Side-chain swaps in a minibinder against a ferritin-like diiron protein

A tyrosine stands out on the helical face of this target, a ferritin-like diiron domain-containing protein from Heliobacteriaceae. Beside it runs a strip of alanine, valine and leucines, bordered by lysines and glutamates.

Target sequence: MVRTKENILKALVYEQAAYYNYRKFAEEAKKEGLPEVVEVFQELAGQELEHKNKLLSQLKKLVPPDLTRGKRRLSVIPGPNNS

The starting binder, 65 residues forming two helices: SLSKADKELEKLNKVMAKAIKIVLEIFRSSSDDDDDIDDVIDKILKKLDEMFARYLKEIEEEEKQ

This is the structural model for those sequences.
Amino acid sequence: MVRTKENILKALVYEQAAYYNYRKFAEEAKKEGLPEVVEVFQELAGQELEHKNKLLSQLKKLVPPDLTRGKRRLSVIPGPNNS
Amino acid sequence: SLSKADKELEKLNKVMAKAIKIVLEIFRSSSDDDDDIDDVIDKILKKLDEMFARYLKEIEEEEKQ
Repeated sequence: MVRTKENILKALVYEQAAYYNYRKFAEEAKKEGLPEVVEVFQELAGQELEHKNKLLSQLKKLVPPDLTRGKRRLSVIPGPNNS
Repeated sequence: SLSKADKELEKLNKVMAKAIKIVLEIFRSSSDDDDDIDDVIDKILKKLDEMFARYLKEIEEEEKQ
């Protein structure tokens, strides 16, 4: 689980790099007058954003449900002063 | 010659290596502090955007020359 969380984070960095690279490649293709290639790189950049969202969703699922323990500690532990 | 494409690849690889180290450090440090996962993710995404936006800006400035 620890290794998988860190691998998701590494993959997130790769997705960010790919996103910026595809945006850069689209700009270079635009300067060269290749509009069909521009559209392909822009589409690929959009797909990398989808990949990022998938990775983040999986990372959130791997966080223990007990993370609210620090926030809910007073409400879970029976206390004499609820008033 | 080959120097421009090699320079950009080398710079990208350095940014990626730094980003991986920083993202892992943020995540590991936040686990010690019992931070909300949404806050940790926001911190990571902000840092990634800063690092790669700076990288893109540097590449764009070189192309204006």

All structures and outcomes here were computed, and none was checked by experiment. Target residues are labelled as such; all others belong to the binder. Each trial was built on the baseline, the best design up to that point.

Trial 1 combined I20T, I37A and D49V. I20 had rested against target K10 and V13, I37 against target V63, and D49 had hydrogen-bonded to target Q16. The variant was predicted to associate far less readily than the starting design. It could not be placed reliably, though trimming nonpolar side chains on both helices was a plausible cause.

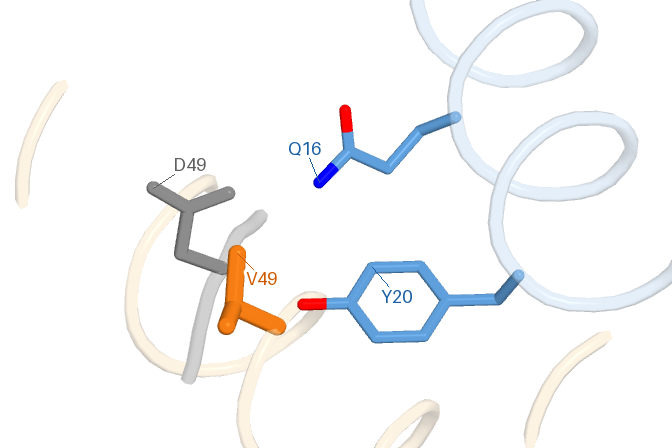
D49V laid onto the baseline pose near target Q16 and Y20, with the old side chain gray, the new one orange and target residues blue. Each close-up shows one of several predicted models, with close polar atoms joined by dashes; some don't hold up in repeat predictions, and the text doesn't count them.

Trial 2 made S31E, D32E and Y55W. Neither S31 nor D32 had a lasting contact, and Y55 only grazed target N21. The resulting binder was predicted to grip more firmly and became the baseline. E31 formed a salt bridge with target K5 and W55 lay against target Y20, while E32 stayed free and D49 lost its hydrogen bond. The charge pair, the broader ring or both probably helped.

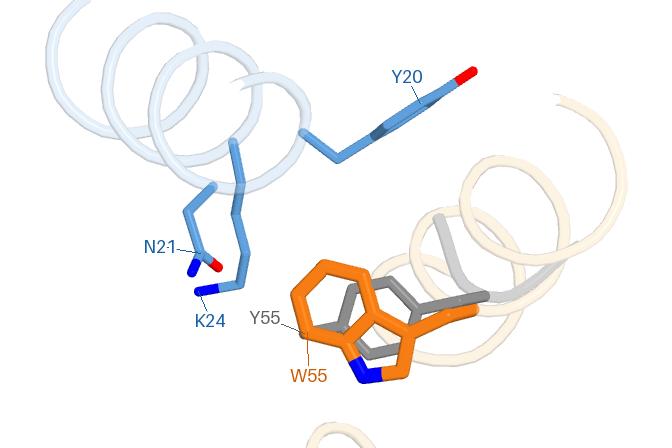
Y55W beside target Y20, N21 and K24.

Trial 3 introduced E31D, L48F and A53L. E31 had paired with target K5; on the second helix, L48 had covered target L12, V13 and Q16, and A53 had met target Y20. In the model, these swaps appeared to impair binding. The pose shifted, F48 traded target L12 for target A17, and E32 took over the salt bridge from the shorter D31. L53 kept its partner, but E8 lost target K24. The ring at 48 may have displaced the helices.

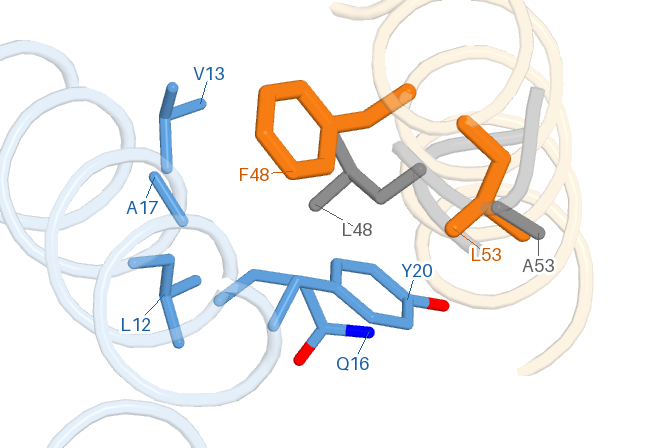
L48F and A53L with target L12, V13, Q16, A17 and Y20.

Trial 4 brought L45I, L48Y and E63N. L45 had touched target L12 and L56, L48 the patch around target V13, and E63 had paired with target K24. Following these swaps, the complex showed greatly impaired predicted binding. No dependable pose emerged, so crowding by the tyrosine remained a conjecture.

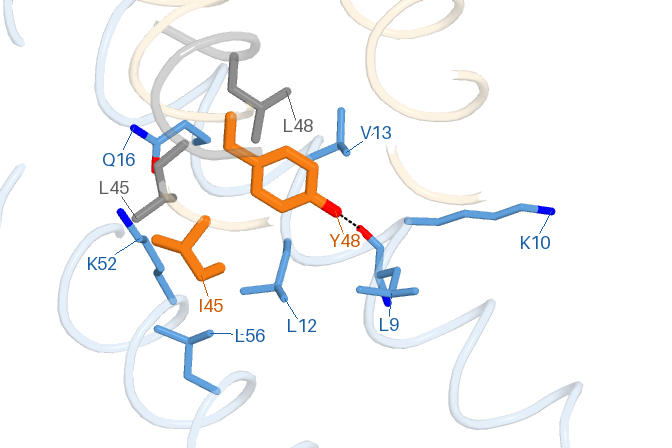
L48Y and L45I near target L12, V13, Q16 and L56.

Trial 5 tried M16L, R28E and L48H. M16 had lain on target Y14 and A17, R28 had paired with target E6, and L48 had covered the same patch. Association was predicted to be far poorer, and the binder's placement was uncertain. Charge repulsion at 28 and a polar ring at 48 could each have contributed.

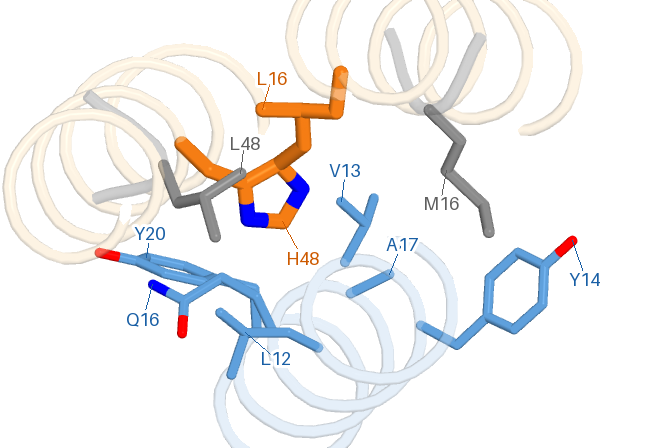
L48H and M16L laid onto the baseline pose near target L12, V13, Y14, Q16 and A17.

Trial 6 made D33K, I44V and F52H. D33 had no regular partner, I44 brushed target L9 and L12, and F52 spanned target V13, Q16, A17 and Y20. The computed grip was much weaker. H52 retained only target Y20, suggesting that a smaller, polar ring could not cover the nonpolar middle of the site.

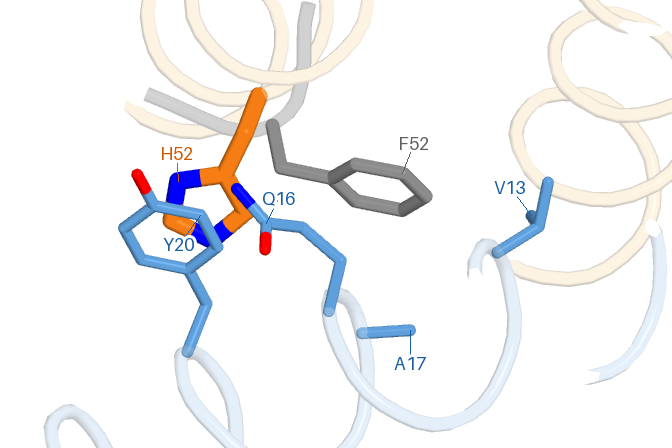
F52H facing target V13, Q16, A17 and Y20.

Trial 7 changed the first helix with L9Q, M16T and L24I. L9 had no stable contact, M16 touched target Y14 and A17, and L24 touched target E6 and L9. The swaps appeared to improve modelled binding, and this design became the baseline. Q9 hydrogen-bonded to target N21, which L12 now also met. T16 kept target Y14, and I24 kept the leucine's partners. The new amide pairing may have helped, perhaps with the shorter threonine letting the helix settle closer.

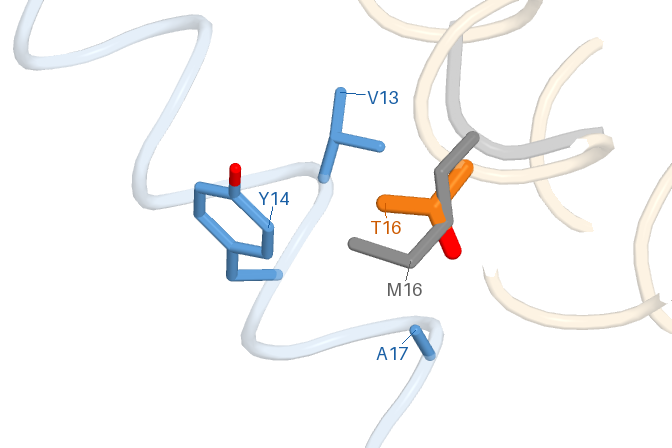
M16T beside target V13, Y14 and A17.

Trial 8 combined K21P, S29E and D34G. Of the old residues, only D34, in the loop, had held the target, through a salt bridge to target K71. Afterwards the complex showed essentially unchanged predicted binding, and the baseline stayed. G34 merely skimmed target R69 and K71, while P21 and E29 remained unengaged. The loop's salt bridge seemed dispensable.

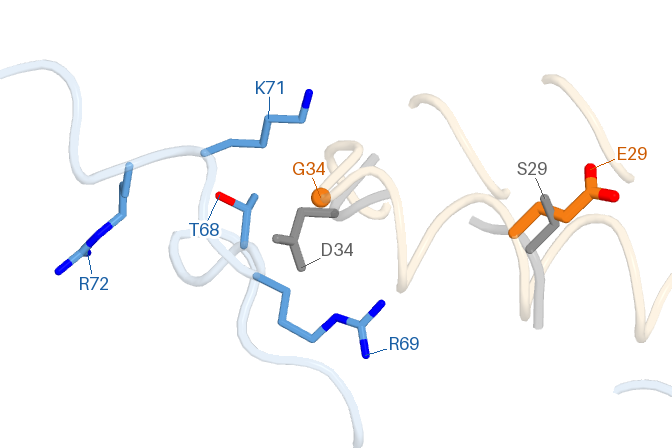
D34G and S29E with target T68, R69, K71 and R72.

Trial 9 introduced D38S, I41F and L48A. D38 had paired with target K60, I41 had leaned on target L56 and K60, and L48 on target L12, V13 and Q16. The variant was predicted to associate about as readily as the baseline and was not kept. S38 and A48 lost contact, while F41 additionally reached target L59 and V63. Either that offset the losses, or a gap at 48 was easier to accommodate than a ring.

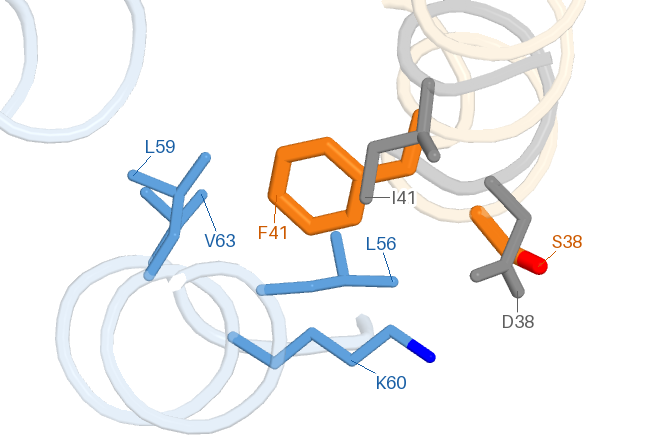
I41F and D38S near target L56, L59, K60 and V63.

Trial 10 made T16F, I24K and D34W. T16 had touched target Y14, I24 target E6 and L9, and D34 target K71. This yielded a binder expected to grip far less firmly. K24 paired with target E6 in place of R28, but left target L9 and sat near the positive target K10. F16 added target V13, L12 lost target N21, and W34 made only glancing contact. Misplaced charge at 24 or bulk at 16 may have been responsible.

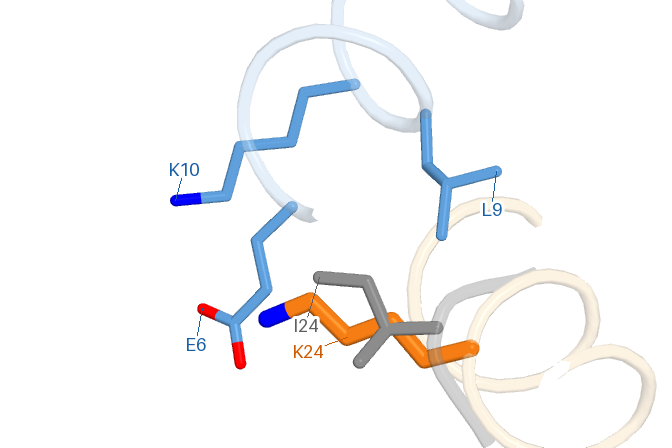
I24K among target E6, L9 and K10.

Trial 11 tried F27A, D33S and F52N. F27 had nestled among target K5, L9, L59 and V63, D33 had been free, and F52 had stretched from target V13 to target Y20. The swaps appeared to impair computed binding severely, leaving no trustworthy pose. Removing both rings presumably gave up too much buried nonpolar surface.

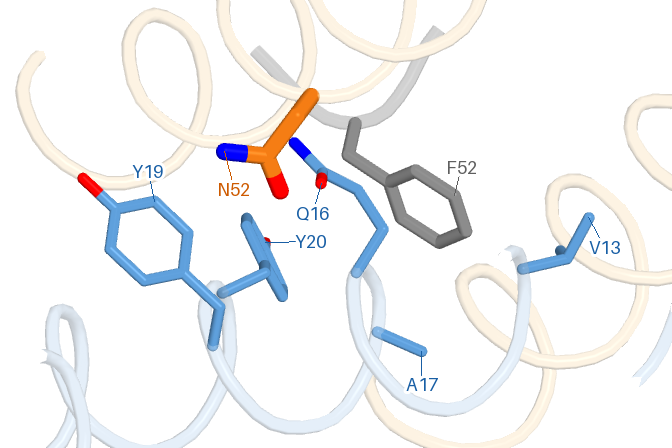
F52N with target V13, Q16, A17 and Y20.

Trial 12 brought V23A, I41V and A53L. V23 had contacted target L9 and V13, I41 target L56 and K60, and A53 target Y20. Following these swaps, predicted binding was about the same, and the baseline stood. A23 scarcely reached its partners, whereas V41 and L53 kept theirs. These positions seemed to tolerate nonpolar side chains of different sizes.

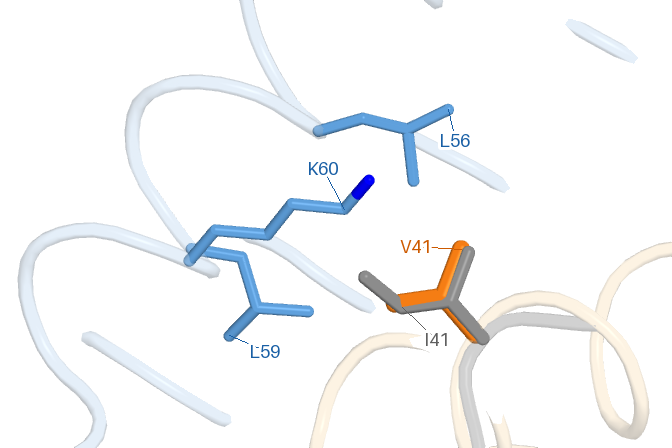
I41V beside target L56, L59 and K60.

Trial 13 combined L12T, T16E and I59D. L12 had rested on target N21, T16 on target Y14, and I59 on target K24. The variant was modelled as associating far less readily. T12 nearly lost contact, E16 lay against target Y14 and A17, and D59 paired with target K24 but approached the negative target E28. Repulsion there, or partial burial of the charge at 16, may have outweighed the new salt bridge.

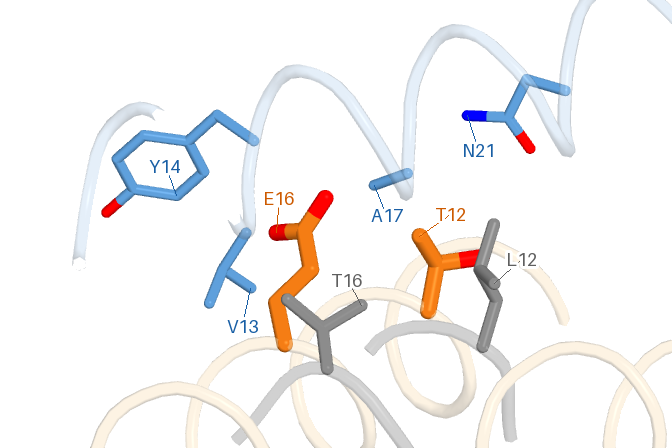
T16E and L12T near target V13, Y14, A17 and N21.

Trial 14 introduced T16V, I20Y and F52W. T16 had met target Y14, I20 target K10, V13 and Y14, and F52 target V13, Q16, A17 and Y20. The predicted grip was far looser. Neither V16 nor Y20 held target Y14, W52 lost target V13, and L12, L45 and L48 also shed contacts. The larger side chains may have wedged the surfaces apart.

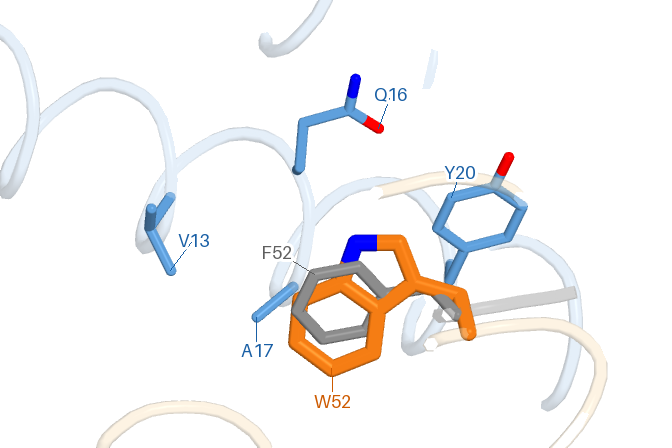
F52W facing target V13, Q16, A17 and Y20.

Trial 15 made R28N, D34G and A53G. R28 had paired with target E6, D34 with target K71, and A53 had touched target Y20. The swaps appeared to have little effect on predicted binding and were not carried forward. Both salt bridges vanished and G53 kept only a faint contact, suggesting that these interactions added little.

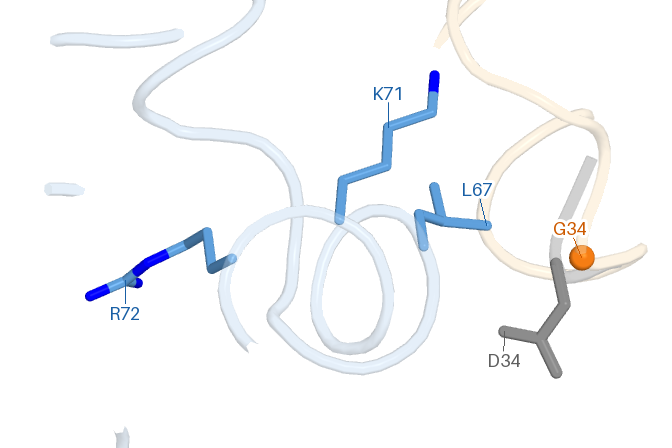
D34G near target L67, K71 and R72.

Trial 16 tried D34G, I59A and E63L. D34 had paired with target K71, I59 had lain on target K24, and E63 had paired with target K31 while close to target E28. The complex then showed roughly unchanged computed binding, so the baseline remained. G34 grazed target L67, A59 still reached target K24, and L63 lay against target E28 with a backbone hydrogen bond to target K31. Relief of repulsion may have balanced the lost charge pairs.

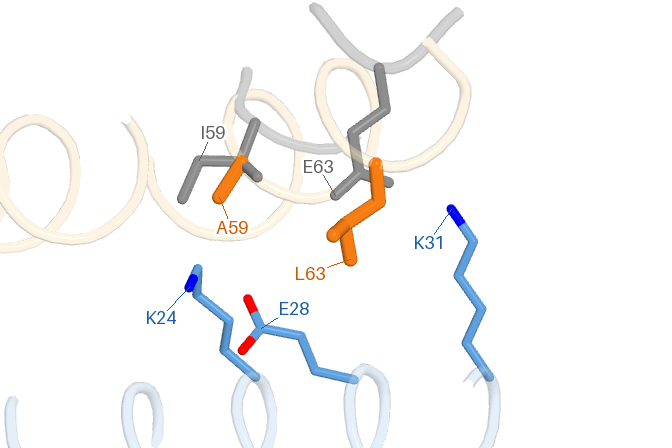
E63L and I59A with target K24, E28 and K31.

The best design came from trial 7. It carried L9Q, M16T, L24I, S31E, D32E and Y55W, and was predicted to bind far better than the start, with a confidently modelled interface.

Final sequence: SLSKADKEQEKLNKVTAKAIKIVIEIFRSSEEDDDDIDDVIDKILKKLDEMFARWLKEIEEEEKQ

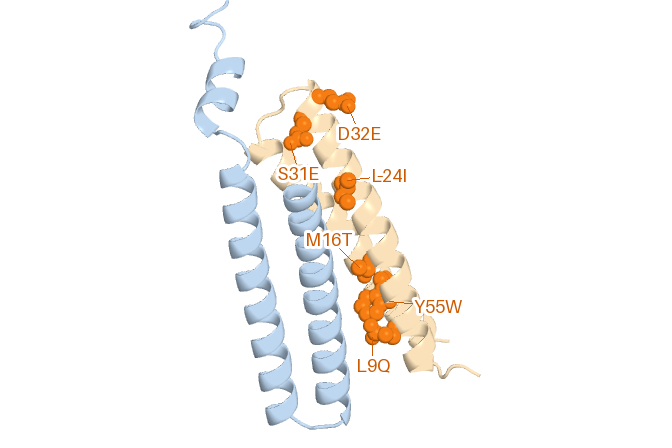
The final complex, with the target pale blue, the binder pale orange and side chains changed from the start as orange spheres.

No swap was tested alone, so preferences at single positions remained inferences. The predictions favored close nonpolar cover of the strip from target L9 through target V13 to target Y20: phenylalanine at 52 and probably 27, isoleucine at 20, and aliphatic residues at 24 and 48. Around it they favored tryptophan at 55 against target Y20, threonine at 16 against target Y14, glutamine at 9 for target N21 and glutamate at 31 for target K5. Positions 23, 41 and 53 accepted changes in size, and the salt bridges from 28, 34, 38 and 63 seemed optional. The predictions argued against rings at 48, replacing I20 or F52 with polar or bulkier residues, and introducing charge at 16, 24 or 59, even where a new salt bridge formed.